The starting design is a 124-residue nanobody (VHH) directed at the divalent-cation tolerance protein CutA from Vibrionales.

Target sequence: MLKSAVCNRMKEELCIVLTTTDCQKTVQTIIEAALERELSACIQTLPIQSSYKWEGKLHQDSETLLIFKTQKVCYKKLEDLISSLHNYEVPEVIQLSISEGFSPYLTWLKESTRC

Starting design: QVQLQESGGGLVQAGGSLRLSCTTSGFTSPIKTMSWFRQAPGEEREFVGAIRVAVDDTDYADSVKGRFTISRDNAKNTFYLQMNSLKTEDTAVYYCAKFRGFRNGRSIEDYDYWGQGTQVTVSS

In silico complex, binder last:
């Protein structure tokens, strides 16, 4: 008899979303809007240096990374909010699944978002 | 067809004021960042200022801070550069440019659409 894989619904339902910007007013505006609309439970920020090539040239920028804790069902609404408020035309907005976490925290994360 | 068109340049005496316009058309998505650059004869284009539309945030080169103001009129698809207390060193061709979409607003390499330019001449 094959044992069925029982997936933890919270593990399949939760994600981290990342975006970056060089504008501090954009950072604050996105944070305030996302929390007000309950599209993320917690947003962490981190100063970063970004390196990339564009049209054959190396670029290096100082940016802020935003880390959103949210539900996967919120992703599209959060992506739309971020892109609408962002100062870049093609911003980084990506989702990473949460495969495991401390259960009371994951419960709080789900209960703190509404999509 | 995507277009940026500057207007409003001309001859003005030092201490005077001038308002440039940048009319936009043909863009399929909203412009997120619009910038003004200028180029004096024999020099490279240099950054003048930018507006980050969604958050209404402006940024200016040190040489123009307090004298120049960028604004927009969304109904007219137009961005403005208000230039006050003009100096002879402000003489240049002024360009508006649309941000490339994912990094830095101060290098000319960050911009993928440019207007034709409008001449501003400041006489002493």
């Amino acid at each position: 008899m094959l044992k069925s894989a029982v997936c933890n619904r919270m593990k399949e339902e939760l994600c981290i979303v990342l975006t970056t910007t060089d504008c501090q007013k954009t950072v604050q505006t996105i944070i305030e809007a996302a929390l007000e609309r309950e599209l993320s439970a917690c947003i962490q920020t981190l100063p970063i240096q970004s390196s990339y090539k564009w049209e054959g040239k190396l670029h290096q920028d100082s940016e802020t990374l935003l880390i959103f804790k949210t539900q996967k069902v919120c992703y599209k609404k959060l992506e739309d909010l971020i892109s609408s408020l962002h100062n870049y035309e093609v911003p980084e907005v990506i989702q990473l699944s949460i495969s495991e976490g401390f259960s009371p925290y994951l419960t709080w994360l789900k209960e703190s978002t509404r999509c | 067809q995507v277009q940026l068109q500057e207007s409003g340049g001309g001859l003005v005496q030092a201490g005077g004021s001038l308002r440039l316009s940048c009319t936009t058309s043909g863009f399929t998505s909203p412009i997120k960042t619009m910038s003004w650059f200028r180029q004096a004869p024999g020099e490279e284009r240099e950054f003048v200022g930018a507006i980050r539309v969604a958050v209404d945030d402006t940024d200016y080169a040190d040489s123009v801070k307090g004298r120049f103001t960028i604004s927009r009129d969304n109904a007219k698809n137009t961005f403005y550069l208000q230039m006050n207390s003009l100096k002879t060193e402000d003489t240049a061709v002024y360009y508006c440019a649309k941000f490339r979409g994912f990094r830095n607003g101060r290098s000319i390499e960050d911009y993928d659409y440019w207007g034709q330019g409008t001449q501003v001449t400041v006489s002493s």

All structures and outcomes here are model-based predictions, untested by experiment. Numbering runs sequentially along each chain and follows no antibody scheme.

In the binder's CDR1, Lys32 and Thr33 hydrogen-bond to the target backbone at Ser83 and Asn87, respectively. CDR2 rests against target Cys23, Lys25, Thr29, Leu85 and Asn87. In CDR3, Gly101 pairs with the backbone of target Glu89 and Val90, while Phe102 lies against target Tyr52, Trp54 and Val90. Salt bridges join binder Lys98 to target Glu89, Arg100 to target Glu55, Arg103 to target Asp61 and Glu63, and Glu109 to target Lys57.

Each step makes one substitution in the parent sequence, meaning the best design so far, and is compared with it.

## Step 1: p.Asp57Trp

With p.Asp57Trp, predicted binding deteriorates sharply versus the parent sequence. Asp57 in CDR2 sits against Lys25 on a target helix, whereas the tryptophan variant cannot be placed reliably. The large ring may simply not fit.

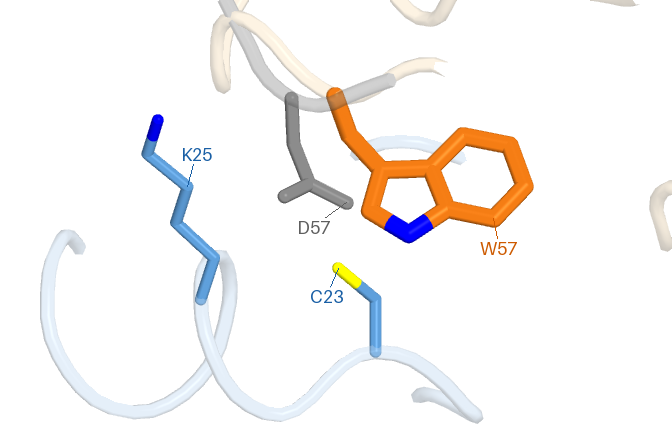
Binder p.Asp57Trp beside target Cys23 and Lys25, with the old side chain gray, the new one orange and target residues blue. Here and below, any dashes link polar atoms that lie close in one sampled model; the discussion ignores those that don't recur across predictions.

## Step 2: p.Ala54Tyr

Binding is modeled for p.Ala54Tyr, which hurts it badly. Ala54 in CDR2 touches target Leu85, and with tyrosine the complex has no dependable arrangement. A spot that suits a methyl group plausibly lacks room for a phenol.

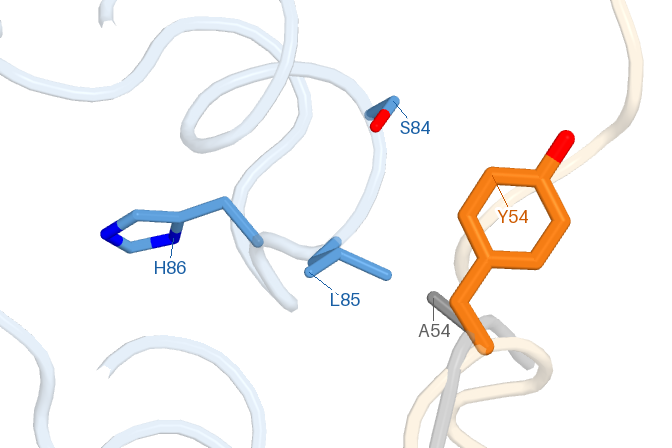
Binder p.Ala54Tyr with target Ser84, Leu85 and His86.

## Step 3: p.Phe99Pro

From what the model says, p.Phe99Pro likely enhances binding. Either residue at this CDR3 position only grazes target Glu89, so contacts do not explain the gain. Proline restricts the backbone and may steady the loop for its neighbors. The substitution is carried forward.

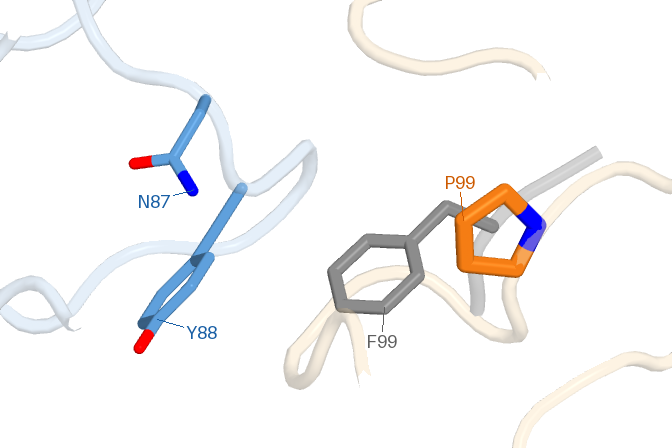
Binder p.Phe99Pro with target Asn87 and Tyr88.

## Step 4: p.Asp110Phe

One would expect the p.Asp110Phe variant to bind about as tightly as the parent sequence. Asp110 in CDR3 has no consistent partner, while phenylalanine lies against target Trp54 and His59. Binder Glu109 also gains contacts with both, but binder Lys32 trades one hydrogen bond for another and Lys98 loses packing against target Glu89. These changes may cancel out, and the parent keeps Asp110.

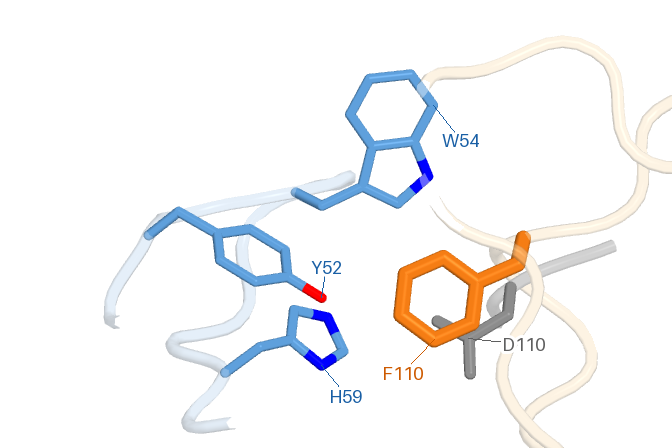
Binder p.Asp110Phe with target Tyr52, Trp54 and His59.

## Step 5: p.Asp57Gln

Modeling suggests that, upon p.Asp57Gln, the binder loses much of its affinity. Both side chains touch target Cys23 and Lys25, but binder Lys32 loses its hydrogen bond to the backbone of target Ser84. Glutamine is neutral and one carbon longer. As with tryptophan, the extra reach may disturb how the binder sits.

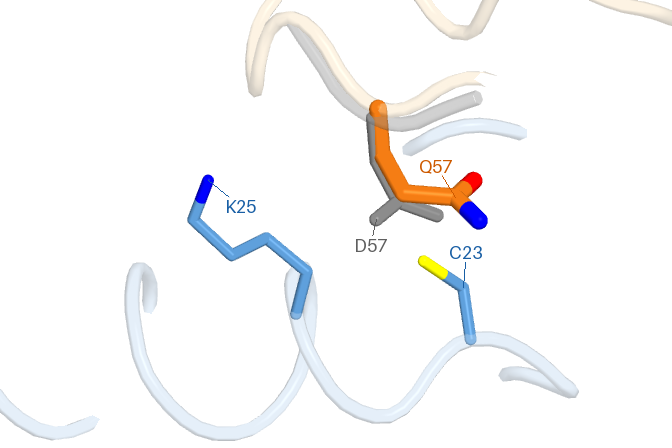
Binder p.Asp57Gln with target Cys23 and Lys25.

## Step 6: p.Arg100His

What p.Arg100His does to predicted binding is strengthen it. Arg100 in CDR3 leans on target Trp54 and forms a salt bridge with target Glu55, and histidine keeps only the tryptophan contact. A compact ring may suit that surface better than a long, flexible cation, enough to outweigh the lost charge pair. His100 joins Pro99 in the parent sequence.

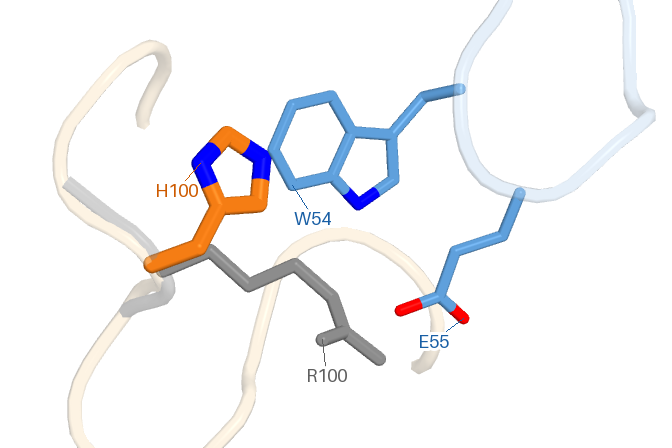
Binder p.Arg100His with target Trp54 and Glu55.

## Step 7: p.Asn104Pro

With p.Asn104Pro, computed binding falls far below that of the parent sequence. Asn104 in CDR3 hydrogen-bonds to the backbone of target Asn87 and touches target Tyr88. Proline retains the tyrosine contact but has no hydrogen-bond donor. The missing bond is a likely cause, perhaps compounded by backbone strain.

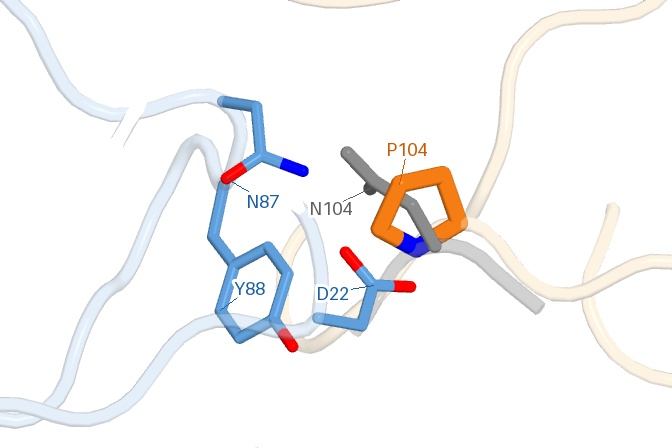
Binder p.Asn104Pro with target Asp22, Asn87 and Tyr88.

## Step 8: p.Arg103Ile

Binding is computed for p.Arg103Ile, which hurts it. Isoleucine preserves this CDR3 residue's packing against target Tyr52, Glu63 and Tyr88 and touches target Asp61, but forms neither salt bridge. Binder Asp110 gains a hydrogen bond to target Tyr52 while coming close to the like-charged Asp61. That repulsion, or the branched shape beside unpaired acids, may account for the loss.

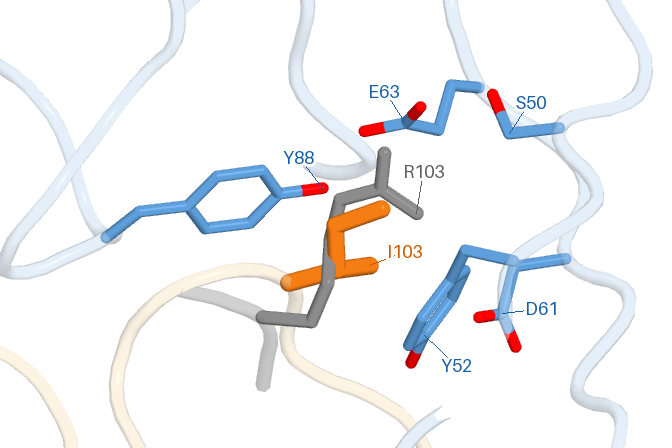
Binder p.Arg103Ile with target Tyr52, Asp61, Glu63 and Tyr88.

## Step 9: p.Ala54Pro

According to the model, p.Ala54Pro likely diminishes binding. Proline touches target Leu85 as alanine does, and binder Lys32 and Asp57 even gain interactions, so contacts leave the loss unexplained. The ring may constrain CDR2 unfavorably.

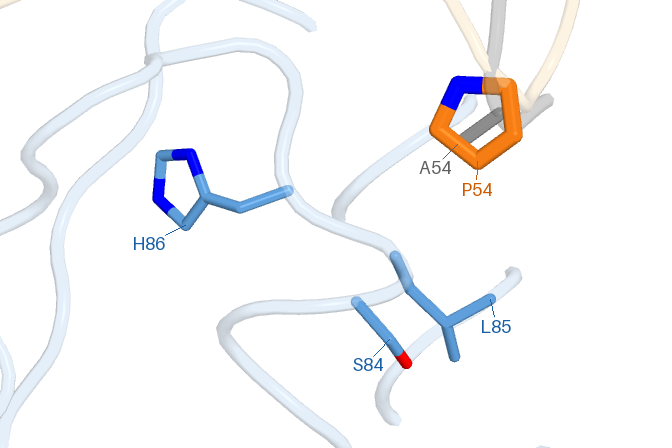
Binder p.Ala54Pro with target Ser84, Leu85 and His86.

## Step 10: p.Phe102Pro

One would expect the p.Phe102Pro variant to bind far more weakly than the parent sequence. Binder Phe102 spans target Trp54 and Val90, whereas proline reaches only Trp54. Binder His100 loses that tryptophan, Lys32 loses target Ser84 and Asn87, and binder Asp112 approaches the like-charged target Glu55. The phenyl ring appears to seat much of the surrounding interface.

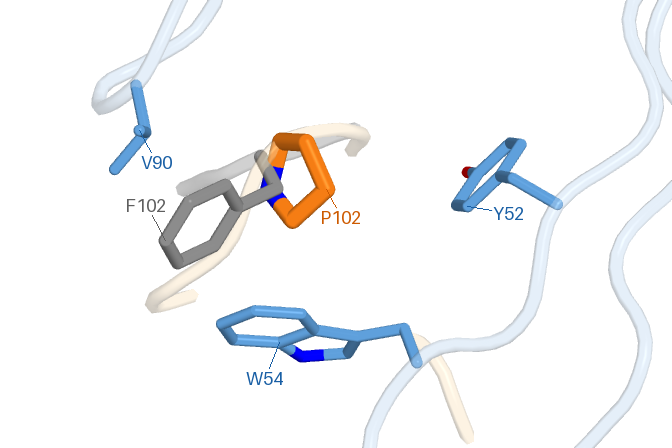
Binder p.Phe102Pro with target Tyr52, Trp54 and Val90.

## Step 11: p.Val55Gln

Modeling suggests that p.Val55Gln costs the binder a great deal of affinity. Val55 in CDR2 nestles against Lys25 and Thr29 on the target helix. Glutamine exchanges Thr29 for Thr26, hydrogen-bonding to it and to the backbone of target Leu85. Meanwhile, binder Lys32 loses its hold on target Ser84, Asn87 and Tyr88. The new bonds apparently cannot repay the disturbed fit.

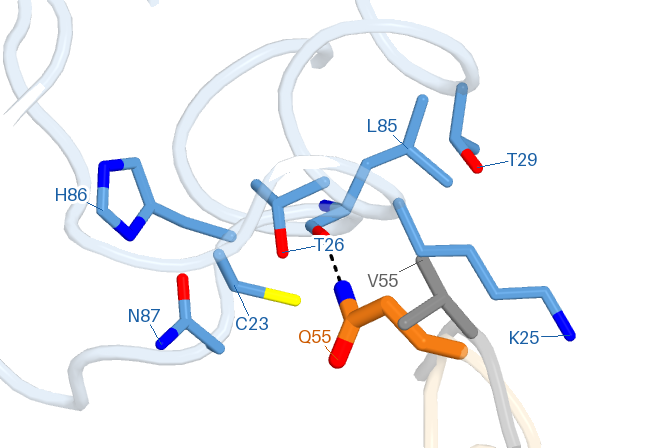
Binder p.Val55Gln with target Lys25, Thr26, Thr29 and Leu85.

## Step 12: p.Arg103Phe

What p.Arg103Phe does to modeled binding is leave it about as is. Phenylalanine stays against target Tyr52 and Glu63, giving up target Tyr88 and both salt bridges. Lost charge alone therefore cannot explain the isoleucine result. A flat group beside Tyr52, which arginine and phenylalanine both offer, may matter more. The parent keeps Arg103.

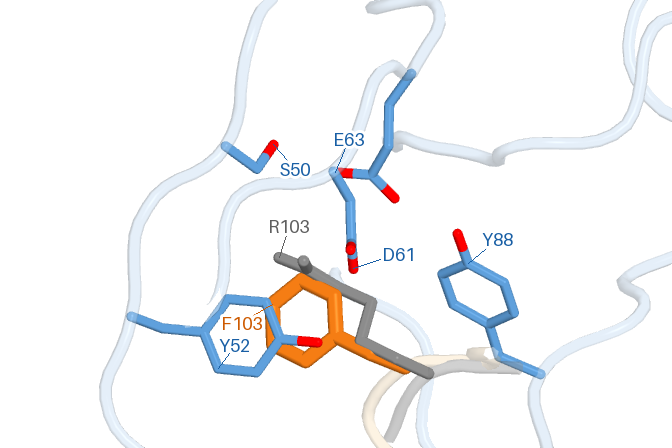
Binder p.Arg103Phe with target Tyr52, Asp61, Glu63 and Tyr88.

## Step 13: p.Lys32Glu

With p.Lys32Glu, predicted binding deteriorates severely. Lys32 in CDR1 donates hydrogen bonds to the backbone of target Ser83 and Ser84, near a helix end, and runs along target Asn87, Tyr88 and Glu89. The glutamate variant has no trustworthy placement. Its carboxylate cannot donate those bonds and would probably repel Glu89.

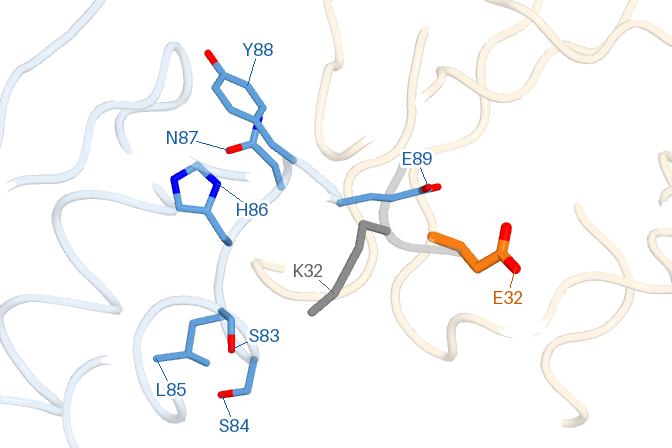
Binder p.Lys32Glu, laid onto the earlier design's pose, with target Ser83 through Glu89.

## Step 14: p.Lys98Arg

Binding is modeled for p.Lys98Arg, which weakens it. Arginine at this CDR3 position keeps the salt bridge to target Glu89 but not lysine's packing against it, and binder Lys32 loses contact with target Asn87. Since the charge is unchanged, the broader guanidinium group probably fits less well.

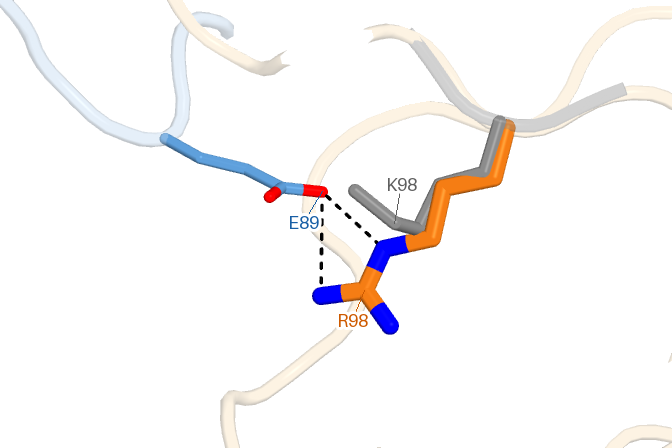
Binder p.Lys98Arg with target Glu89.

## Step 15: p.Asp110Phe

From what the model says, p.Asp110Phe likely enhances binding in this parent sequence. Aspartate only brushes target Tyr52 and His59, and phenylalanine only brushes target Tyr52 and Asp61, though binder Glu109 gains packing against His59. Such light contacts explain little, but removing an acid near Asp61 may help. The parent differs from that of step 4 only by His100, which suggests that the benefit depends on that residue. Phe110 is carried forward.

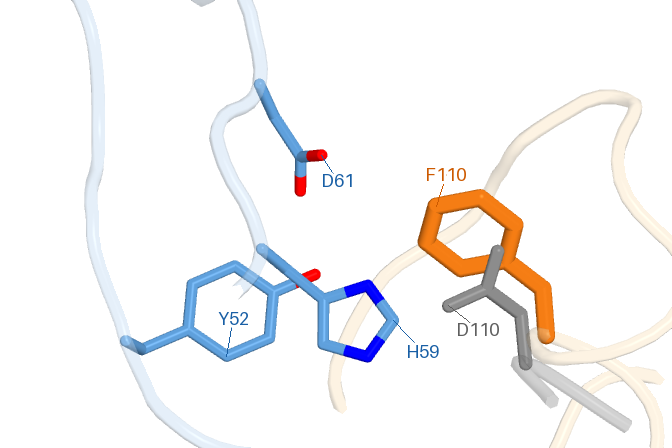
Binder p.Asp110Phe with target Tyr52, His59 and Asp61.

## Step 16: p.Asp57Asn

One would expect the p.Asp57Asn variant to bind roughly as tightly as the parent sequence. Asparagine rests on target Lys25 just as aspartate does. Taken with glutamine and tryptophan, this suggests that short length matters here more than negative charge. The parent keeps Asp57.

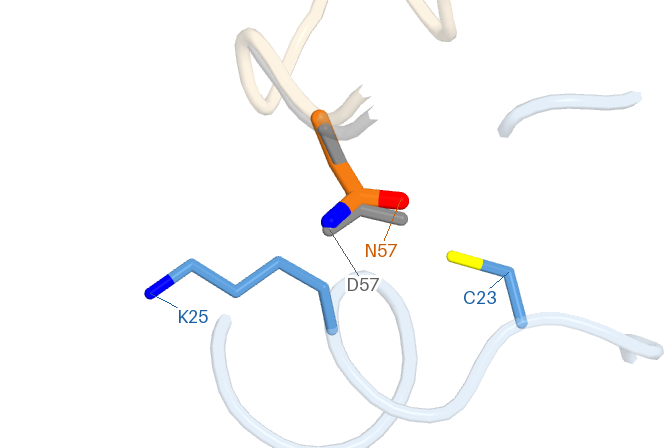
Binder p.Asp57Asn with target Cys23 and Lys25.

## Step 17: p.His100Phe

Modeling suggests that, upon p.His100Phe, the binder loses affinity. Histidine lies against target Trp54, while phenylalanine leaves it and merely skims target Glu89. Binder Lys32 swaps a hydrogen bond, and binder Asp57 and Glu109 gain contacts without making up the difference. Aromaticity alone seems insufficient, and histidine's smaller size or polarity may count.

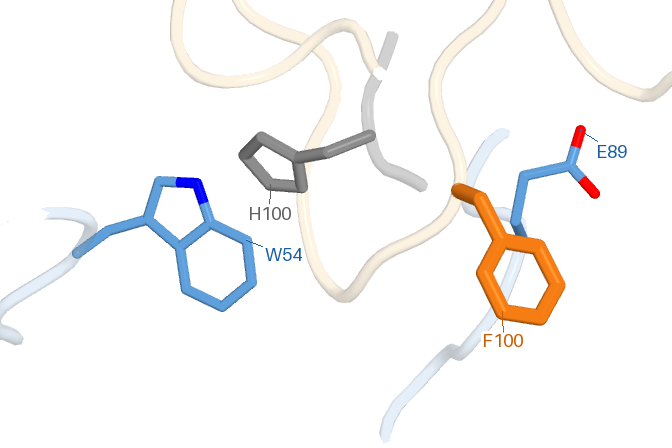
Binder p.His100Phe with target Trp54 and Glu89.

## Step 18: p.Asn104Leu

What p.Asn104Leu does to predicted binding is weaken it greatly. Leucine touches target Asn87 and Tyr88 but lacks asparagine's hydrogen bond to the Asn87 backbone, and binder Lys32 loses contact with both residues. Gains at binder Val55, Glu109 and Phe110 do not compensate. Leucine and proline both drop that bond, which points to the amide as the important feature.

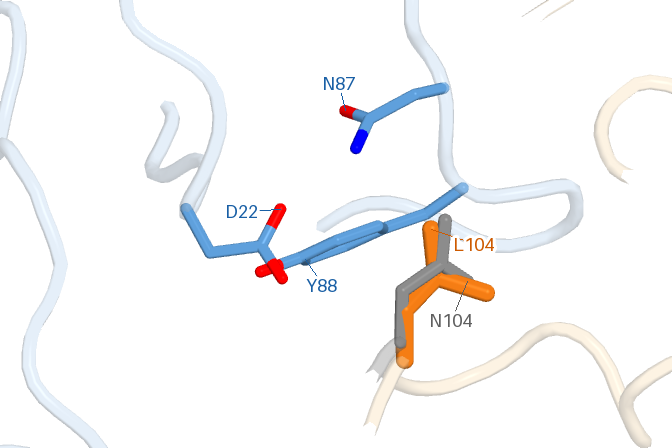
Binder p.Asn104Leu with target Asp22, Asn87 and Tyr88.

## The final design and what the target wants

The best design of the series is p.Phe99Pro/p.Arg100His/p.Asp110Phe. It is predicted to bind far better than the start, and its interface is modeled with confidence.

Final design: QVQLQESGGGLVQAGGSLRLSCTTSGFTSPIKTMSWFRQAPGEEREFVGAIRVAVDDTDYADSVKGRFTISRDNAKNTFYLQMNSLKTEDTAVYYCAKPHGFRNGRSIEFYDYWGQGTQVTVSS

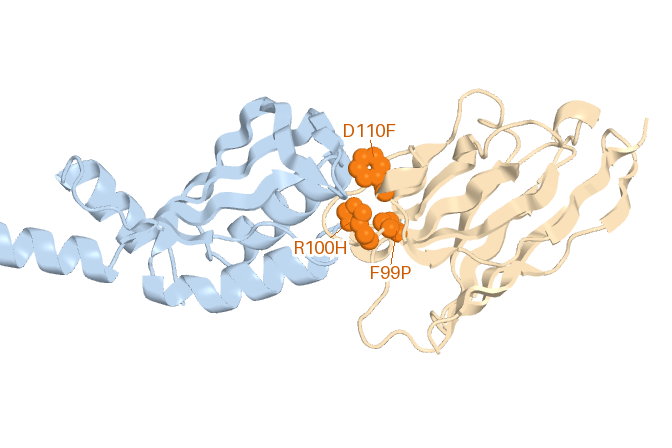
The whole final complex, with the target pale blue, the binder pale orange and the side chains that differ from the start as orange spheres.

The predictions favor a binder that grips the target backbone between Ser83 and Val90. Binder Lys32, Thr33, Gly101 and Asn104 supply those hydrogen bonds, and the variants support lysine at 32 and an amide at 104. Binder Thr33 and Gly101 are not varied. Around this core, the model prefers lysine at 98 against target Glu89, histidine at 100 against target Trp54, and phenylalanine at 102 across target Trp54 and Val90. Position 103 accepts arginine or phenylalanine beside target Tyr52.

In CDR2, the predictions favor small side chains: alanine at 54, valine at 55, and aspartate or asparagine at 57. They also favor proline at 99 and, alongside His100, phenylalanine at 110, although neither makes much direct contact. They disfavor added bulk at those CDR2 positions, an acid at 32, proline at 54, 102 or 104, and branched aliphatic replacements at 103 or 104.